Engineer: The target is a DUF3240 domain-containing protein from Pseudomonadota.

Target sequence: MTKRLDACLTLILPKGLEARILDKLLQHPEWVGPFNTHRVEGHGDPGGIESPREQVRGRAERVRIEILMDASHVAELLQELRSELPSPDVAWWLSPVLDSGALA

Starting minibinder: SLPDDDERFQELFGLLMEGIPDKELIKKAIDLSRKRPVYARFFYSALLPYKNDPDAKEAMKALAEIAAQ

The two are predicted to dock like this:
């Protein structure tokens, strides 16, 4: 398969795992194009209620990583992430990307 | 509708990620890819670990053809 940037892989994860995820992405420039991160507030943890501290003091500290990448390698990347970070606290979903490019 | 196809895609892709796919699961992925070719490259990716299995190999060939259209 020829490399195309036709997938957006979105990950939601605890802040403490961010650096390990970003390091893995940098190891695969042949699969991964640009990616970005955002600090987000979690509301209703997919796995249930967060710790008592998060319930009392506010919101879960999460990072959203949006990864523009080659759809033909998404499963391989996910398997490597699972192997290194077998955590139920990392959520993911996929979106097809119809077209992408630099504006200039 | 388009949202239903995306939910089905996510479900099928997740199931393919969980283990060795059976023949029925592969067929569903191909059928969805014929309906929505944008999914073909994703399912191709999910079958790569099983490229030596005859059913997966045949499916990958079909998915690559769909993706080329």
């Amino acid at each position: 398969m020829t490399k195309r940037l036709d997938a957006c892989l979105t990950l939601i994860l605890p802040k403490g795992l961010e650096a390990r995820i970003l390091d893995k992405l940098l190891q695969h420039p042949e699969w991964v194009g640009p990616f970005n991160t955002h600090r987000v507030e979690g509301h209703g943890d997919p796995g249930g209620i967060e710790s008592p501290r998060e319930q009392v003091r506010g919101r879960a500290e999460r990072v959203r990583i949006e990864i523009l990448m080659d759809a033909s390698h998404v499963a391989e990347l996910l398997q490597e992430l699972r192997s290194e970070l077998p955590s139920p606290d990392v959520a993911w979903w996929l979106s097809p990307v119809l077209d992408s490019g630099a504006l200039a | 509708s388009l949202p239903d196809d995306d939910e089905r895609f996510q479900e099928l892709f997740g199931l393919l990620m969980e283990g060795i796919p059976d023949k029925e699961l592969i067929k569903k992925a191909i059928d969805l890819s014929r309906k929505r070719p944008v999914y073909a490259r994703f399912f191709y990716s999910a079958l790569l670990p099983y490229k030596n299995d005859p059913d997966a190999k045949e499916a990958m060939k079909a998915l690559a053809e769909i993706a080329a259209q």

Analyst: All structures and outcomes here are computed rather than measured, so real binding may differ.

Engineer: What does L48F do? The binder's Leu48, in helix 3, only grazes the target's Ser72 and Glu76.

Analyst: Predicted binding is about the same, so the starting design remains the running best. Phe48 just brushes target Glu76, probably too peripheral for the ring to matter.

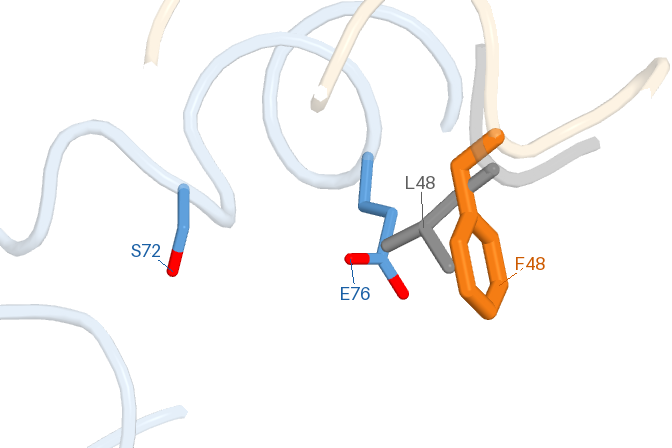
L48F near target Ser72 and Glu76, with the old side chain gray, the new one orange and target residues blue. Here and below, any dashes link polar atoms that lie close in one sampled model; the discussion ignores those that don't recur across predictions.

Engineer: And Q10R+M17R+V38E? In binder helix 1, Gln10 hydrogen-bonds to the target's Leu94 backbone, while Met17 lies against target Ala75, Leu78, Gln79 and Arg82, its backbone bonding to Arg82. Binder Val38, in helix 3, meets target Pro96.

Analyst: This design is predicted to bind worse, and has no reliable placement. Putting charges at two nonpolar contacts may hurt, but the substitutions' effects cannot be separated here.

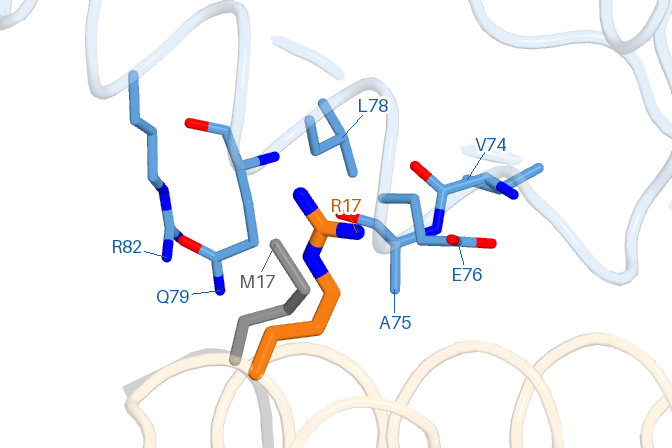
M17R overlaid on the earlier pose, near target Ala75, Leu78, Gln79 and Arg82.

Engineer: What about Q10R alone, replacing the glutamine that bonds to target Leu94?

Analyst: It underperforms the running best in silico, with its position on the target uncertain. An amide pairs well with a strand's backbone, and long, charged arginine may not reproduce that geometry.

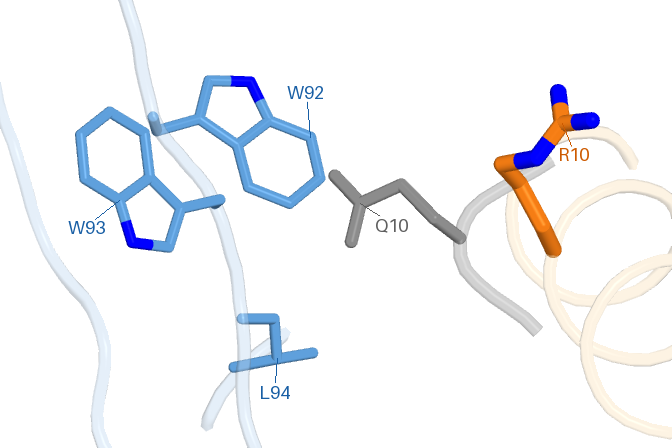
Q10R beside target Trp92, Trp93 and Leu94.

Engineer: How does E18I+R41I+A46L fare? Binder Arg41, in helix 3, forms salt bridges with target Asp6 and Asp70, bonds to the Thr2 backbone and touches Met1, Arg4 and Ala71. Binder Glu18 and Ala46 skim target Arg82 and Ala75, respectively.

Analyst: The prediction is for worse binding, without a dependable pose. Isoleucine cannot form those salt bridges, a plausible cause, though the other substitutions may contribute.

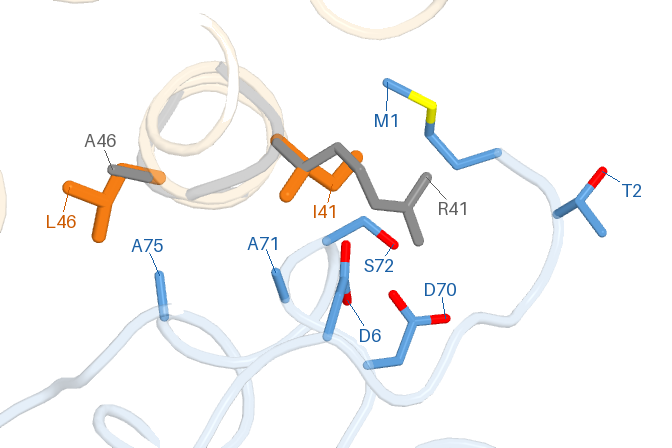
R41I and A46L overlaid on the earlier pose, near target Asp6, Asp70 and Ala75.

Engineer: And S45G? Binder Ser45, in helix 3, rests against target Ser72 and His73 and hydrogen-bonds to the Ala75 backbone.

Analyst: It is predicted to bind far better and becomes the running best. Gly45 only grazes target Ser72 and Ala75, and binder Arg41 loses contact with target Ala71. Those losses don't explain the gain. Perhaps space against the target helix is so tight that removing the side chain lets the binder settle more comfortably.

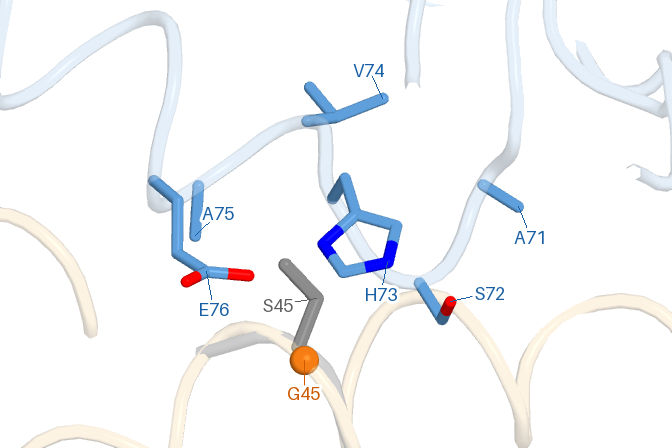
S45G beside target Ser72, His73 and Ala75.

Engineer: With Gly45 carried forward, what does Q10F do? Binder Gln10 still bonds to the target's Leu94 backbone.

Analyst: It underperforms by a wide margin in silico. Phe10 hardly reaches Leu94. Binder Met17 loses target Gln79 and Arg82, although binder Arg41 gains target Met1. A phenyl ring cannot supply the hydrogen bond, which likely loosens helix 1.

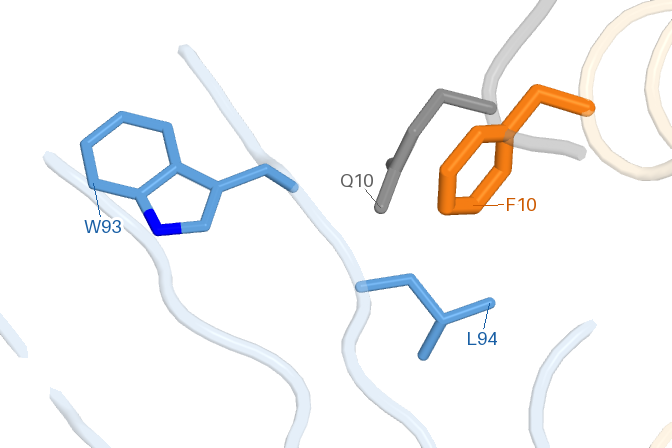
Q10F beside target Trp93 and Leu94.

Engineer: What about G14M? Binder Gly14, in helix 1, makes faint contact with target Trp92.

Analyst: The computed result is essentially a tie, and the running best stands. Met14 brushes target Arg82, and binder Arg41 picks up target Met1. Binder Gln10 and Met17 lose their hydrogen bonds, and Met17 leaves target Gln79. The contacts don't show why this costs so little.

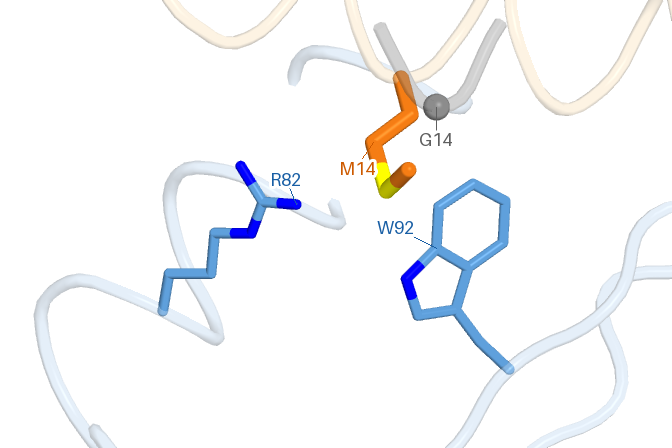
G14M near target Arg82 and Trp92.

Engineer: And F42M? Binder Phe42, in helix 3, nestles among target Ala7, Ala71, Leu94 and Pro96.

Analyst: That design is predicted to bind worse. Met42 keeps the same partners, while binder Gln10 and Arg41 add hydrogen bonds to target Trp92 and Ser72, respectively, so the contacts offer no clear cause. A flexible chain may fill this nonpolar patch less well than a rigid ring.

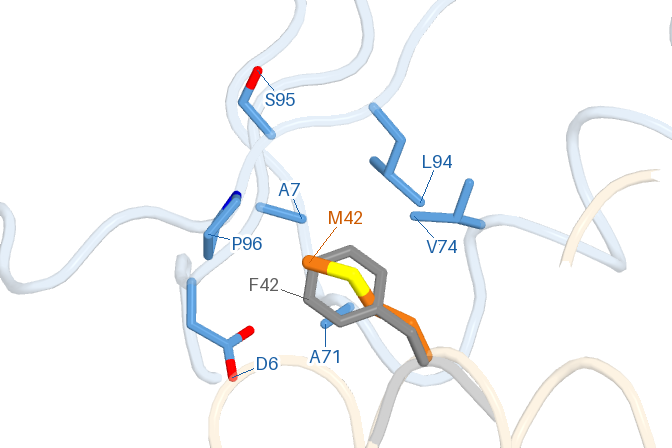
F42M among target Ala7, Ala71, Leu94 and Pro96.

Engineer: What happens with F9Y+F42Y+A46D? Binder Phe9, in helix 1, leans on target Leu94, binder Phe42 occupies that same patch, and binder Ala46 skims target Ala75.

Analyst: Predicted binding is far worse, and no trustworthy arrangement emerges. All three substitutions add polarity near nonpolar surfaces, where shedding water could be costly, but none can be singled out.

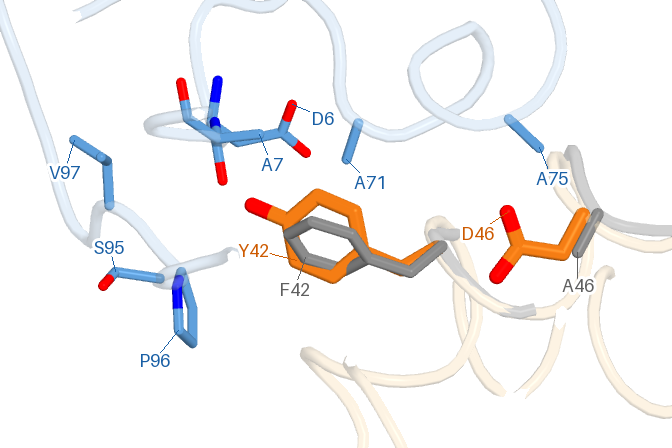
F42Y and A46D overlaid on the earlier pose, near target Ala7, Ala71, Ala75 and Pro96.

Engineer: And Q10M+M17Y+G45T? Binder Gln10 bonds to target Leu94, binder Met17 covers target Ala75, Leu78, Gln79 and Arg82, and binder Gly45 grazes target Ser72 and Ala75.

Analyst: In silico it greatly underperforms the running best, leaving its contacts uncertain. Loss of the amide, a bulky tyrosine and crowding by threonine could each play a part.

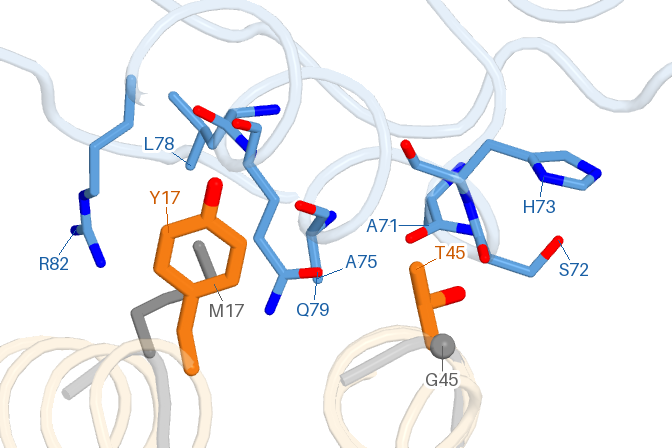
M17Y and G45T overlaid on the earlier pose, near target Ser72, Ala75, Leu78 and Arg82.

Engineer: How about Q10W+R41E+G45F? Binder Gln10 and Gly45 have those same contacts, and binder Arg41 bridges target Asp6 and Asp70 while lying against the like-charged Arg4.

Analyst: It is predicted to bind far worse, with no settled placement. Glutamate would probably repel the two aspartates, and the large rings may not fit, though their shares of the loss are unknown.

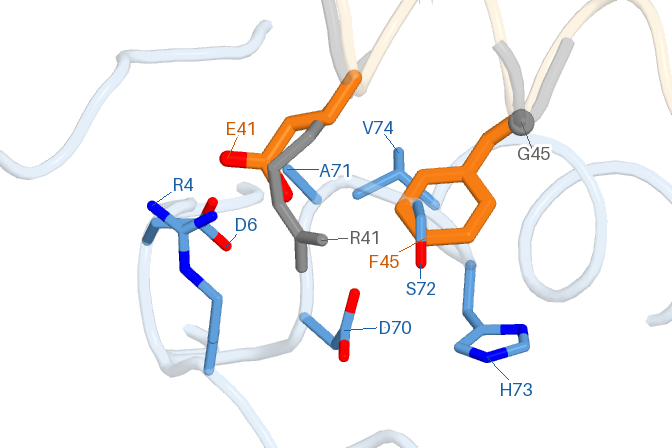
R41E and G45F overlaid on the earlier pose, near target Arg4, Asp6, Asp70 and Ser72.

Engineer: What does M17Q do, where binder Met17 lies along the target helix at Ala75, Leu78, Gln79 and Arg82?

Analyst: It underperforms in silico. Gln17 hydrogen-bonds to target Arg82 but gives up the packing, while binder Arg41 gains target Met1. Nonpolar coverage of this helix seems worth more than a polar link.

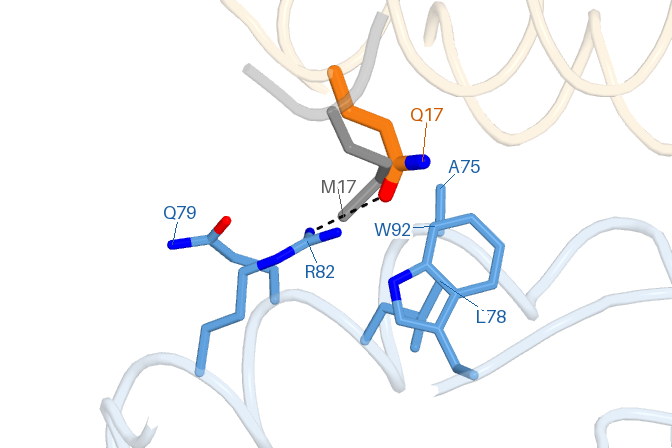
M17Q beside target Ala75, Leu78, Gln79 and Arg82.

Engineer: And P49S? Binder Pro49 sits in a loop, without consistent target contact.

Analyst: Expected binding is practically unchanged, so proline stays. Ser49 only brushes target Gln79, which suggests a position outside the main interface.

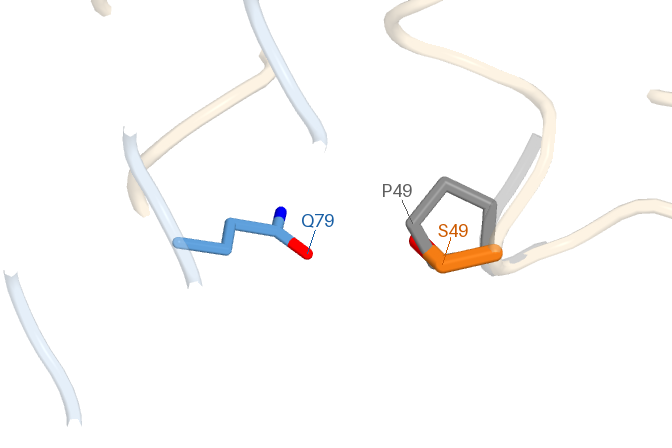
P49S near target Gln79.

Engineer: What about D6E+F13M+L48I? In binder helix 1, Asp6 has no lasting contact, and Phe13 presses on target Val74, Ala75, Trp92 and Leu94. Binder Leu48 grazes target Ser72 and Glu76.

Analyst: This design outperforms the running best in silico and replaces it. Glu6 still has no regular partner, Met13 keeps only target Leu94, and Ile48 skims target Ser72. Binder Gln10 adds packing against Leu94, while binder Met17 loses its packing against target Gln79 and Arg82. These contacts don't readily explain the gain, and no single substitution can take the credit.

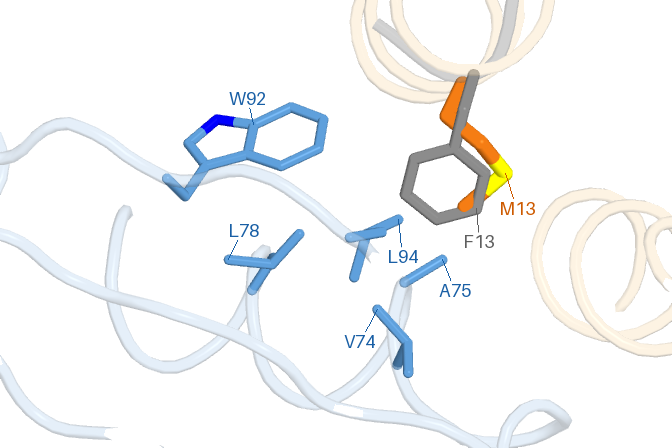
F13M among target Val74, Ala75, Leu78, Trp92 and Leu94.

Engineer: From that design, how does G14Y+R41K+F42V do? Binder Gly14 brushes target Trp92. Binder Arg41 touches target Met1 and Arg4 and bridges Asp6 and Asp70, and binder Phe42 contacts target Ala7, Ala71, Val74, Leu94 and Pro96.

Analyst: Far worse binding is predicted, and the pose is unresolved. Valine may underfill the patch, lysine keeps the charge but may not span both aspartates, and tyrosine adds bulk. Any of these could matter.

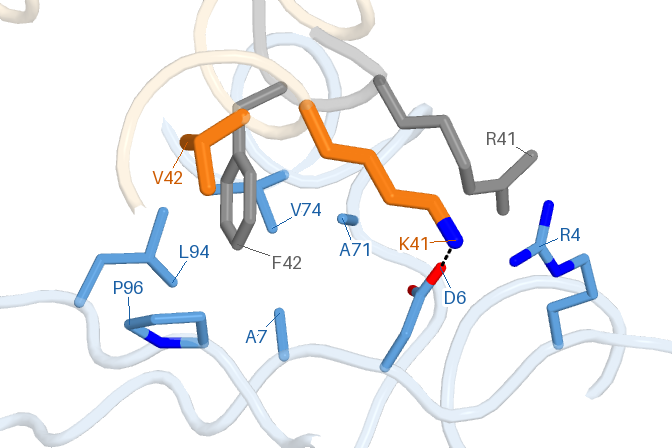
R41K and F42V near target Asp6, Ala7, Ala71, Leu94 and Pro96.

Engineer: And Q10N? Binder Gln10 now both rests against target Leu94 and bonds to its backbone.

Analyst: It is predicted to bind better, making it the running best. Asn10 keeps both interactions and adds contact with target Trp93. Binder Glu6 now hydrogen-bonds to target Trp93 and Ser95 and lies against Ser95. The shorter amide may draw helix 1 closer to the strand.

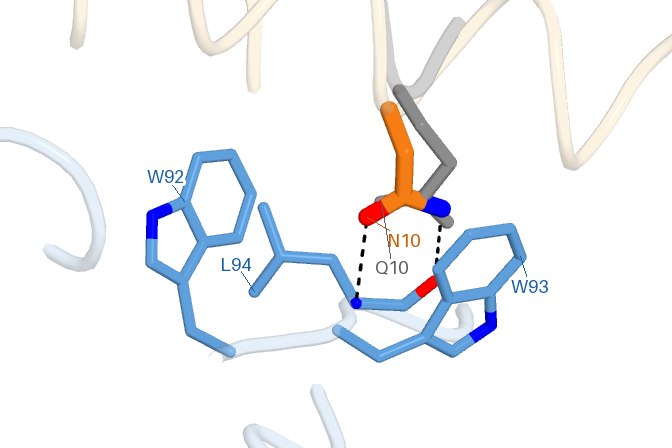
Q10N beside target Trp92, Trp93 and Leu94.

Engineer: With Asn10 in place, what about E18W+F42L+G45I? Binder Glu18 skims target Arg82, binder Phe42 fills its nonpolar patch, and binder Gly45 grazes target Ser72 and Ala75.

Analyst: It underperforms heavily in silico and cannot be placed with confidence. Losing the ring at 42 and adding a branched chain at 45 are plausible causes, though the tryptophan cannot be excluded.

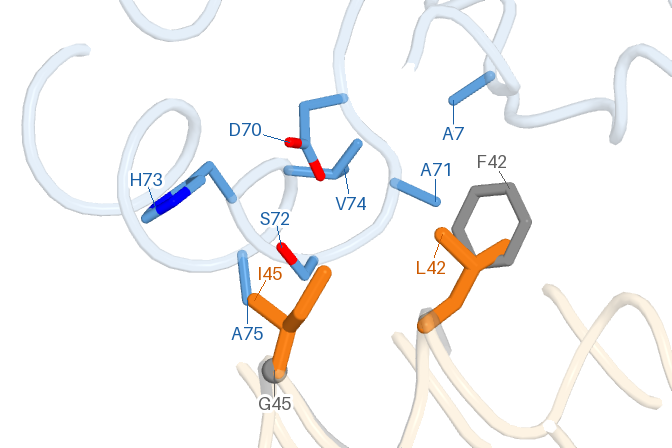
F42L and G45I overlaid on the earlier pose, near target Ala7, Ala71, Ser72 and Ala75.

Engineer: And F42I alone, where binder Phe42 meets target Ala7, Ala71, Val74, Leu94 and Pro96?

Analyst: The design is predicted to bind far worse, with no reliable contacts to inspect. Being hydrophobic is apparently not enough here: as the methionine also suggests, the patch seems to prefer phenylalanine's broad, flat shape.

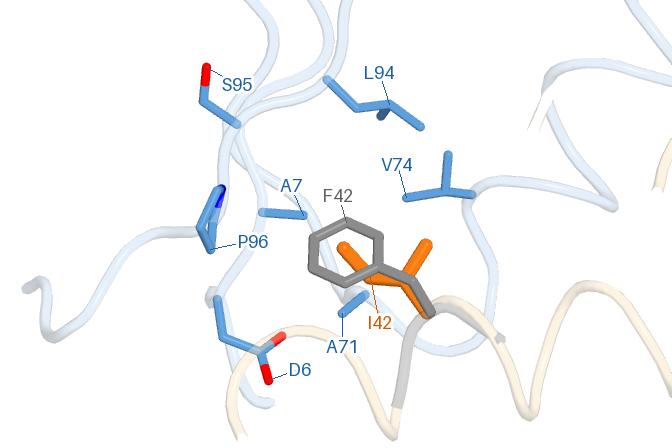
F42I among target Ala7, Ala71, Val74, Leu94 and Pro96.

Engineer: Which design is best overall?

Analyst: The one carrying D6E+Q10N+F13M+S45G+L48I. It is predicted to bind far better than the start, and its interface is modelled with confidence.

Its sequence: SLPDDEERFNELMGLLMEGIPDKELIKKAIDLSRKRPVYARFFYGALIPYKNDPDAKEAMKALAEIAAQ

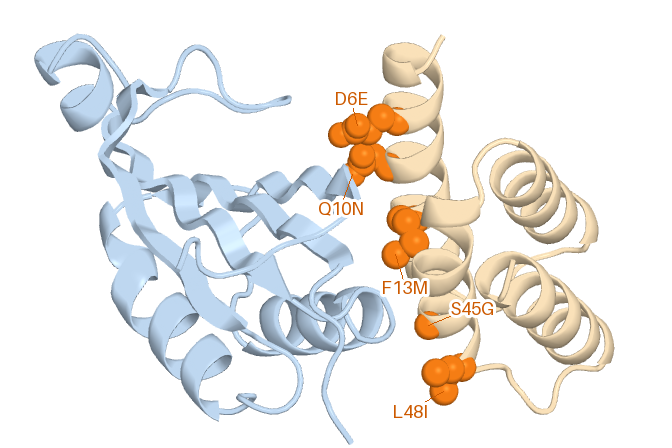
The whole final complex, with the target pale blue, the binder pale orange and side chains that differ from the start as orange spheres.

Engineer: So what does this target want from a binder?

Analyst: The predictions favor two helices covering the nonpolar surface formed by the target's Val74 to Arg82 helix and the stretch of strand from Trp92 to Pro96, with polar links at the edges.

On binder helix 3, they favor phenylalanine at 42, where methionine and isoleucine each fall short, and glycine at 45. Arg41 pairs with target Asp6 and Asp70. Every design replacing it fares worse, as does every design with a bulky residue at 45, though all of those carry other substitutions. Binder Val38 and Tyr39 cover target Pro96.

On binder helix 1, they favor an amide at 10, preferably asparagine, to bond with the target's Leu94 backbone, and methionine at 17 against the target helix. Binder Phe9 and Met13 also meet Leu94, and binder Glu6 reaches target Trp93 and Ser95 once Asn10 is present.

The single substitutions at binder positions 14, 48 and 49 make little predicted difference. The predictions argue against arginine or an aromatic ring at 10, glutamine at 17, an aliphatic replacement at 42 and, more tentatively, giving up arginine at 41 or adding bulk at 45.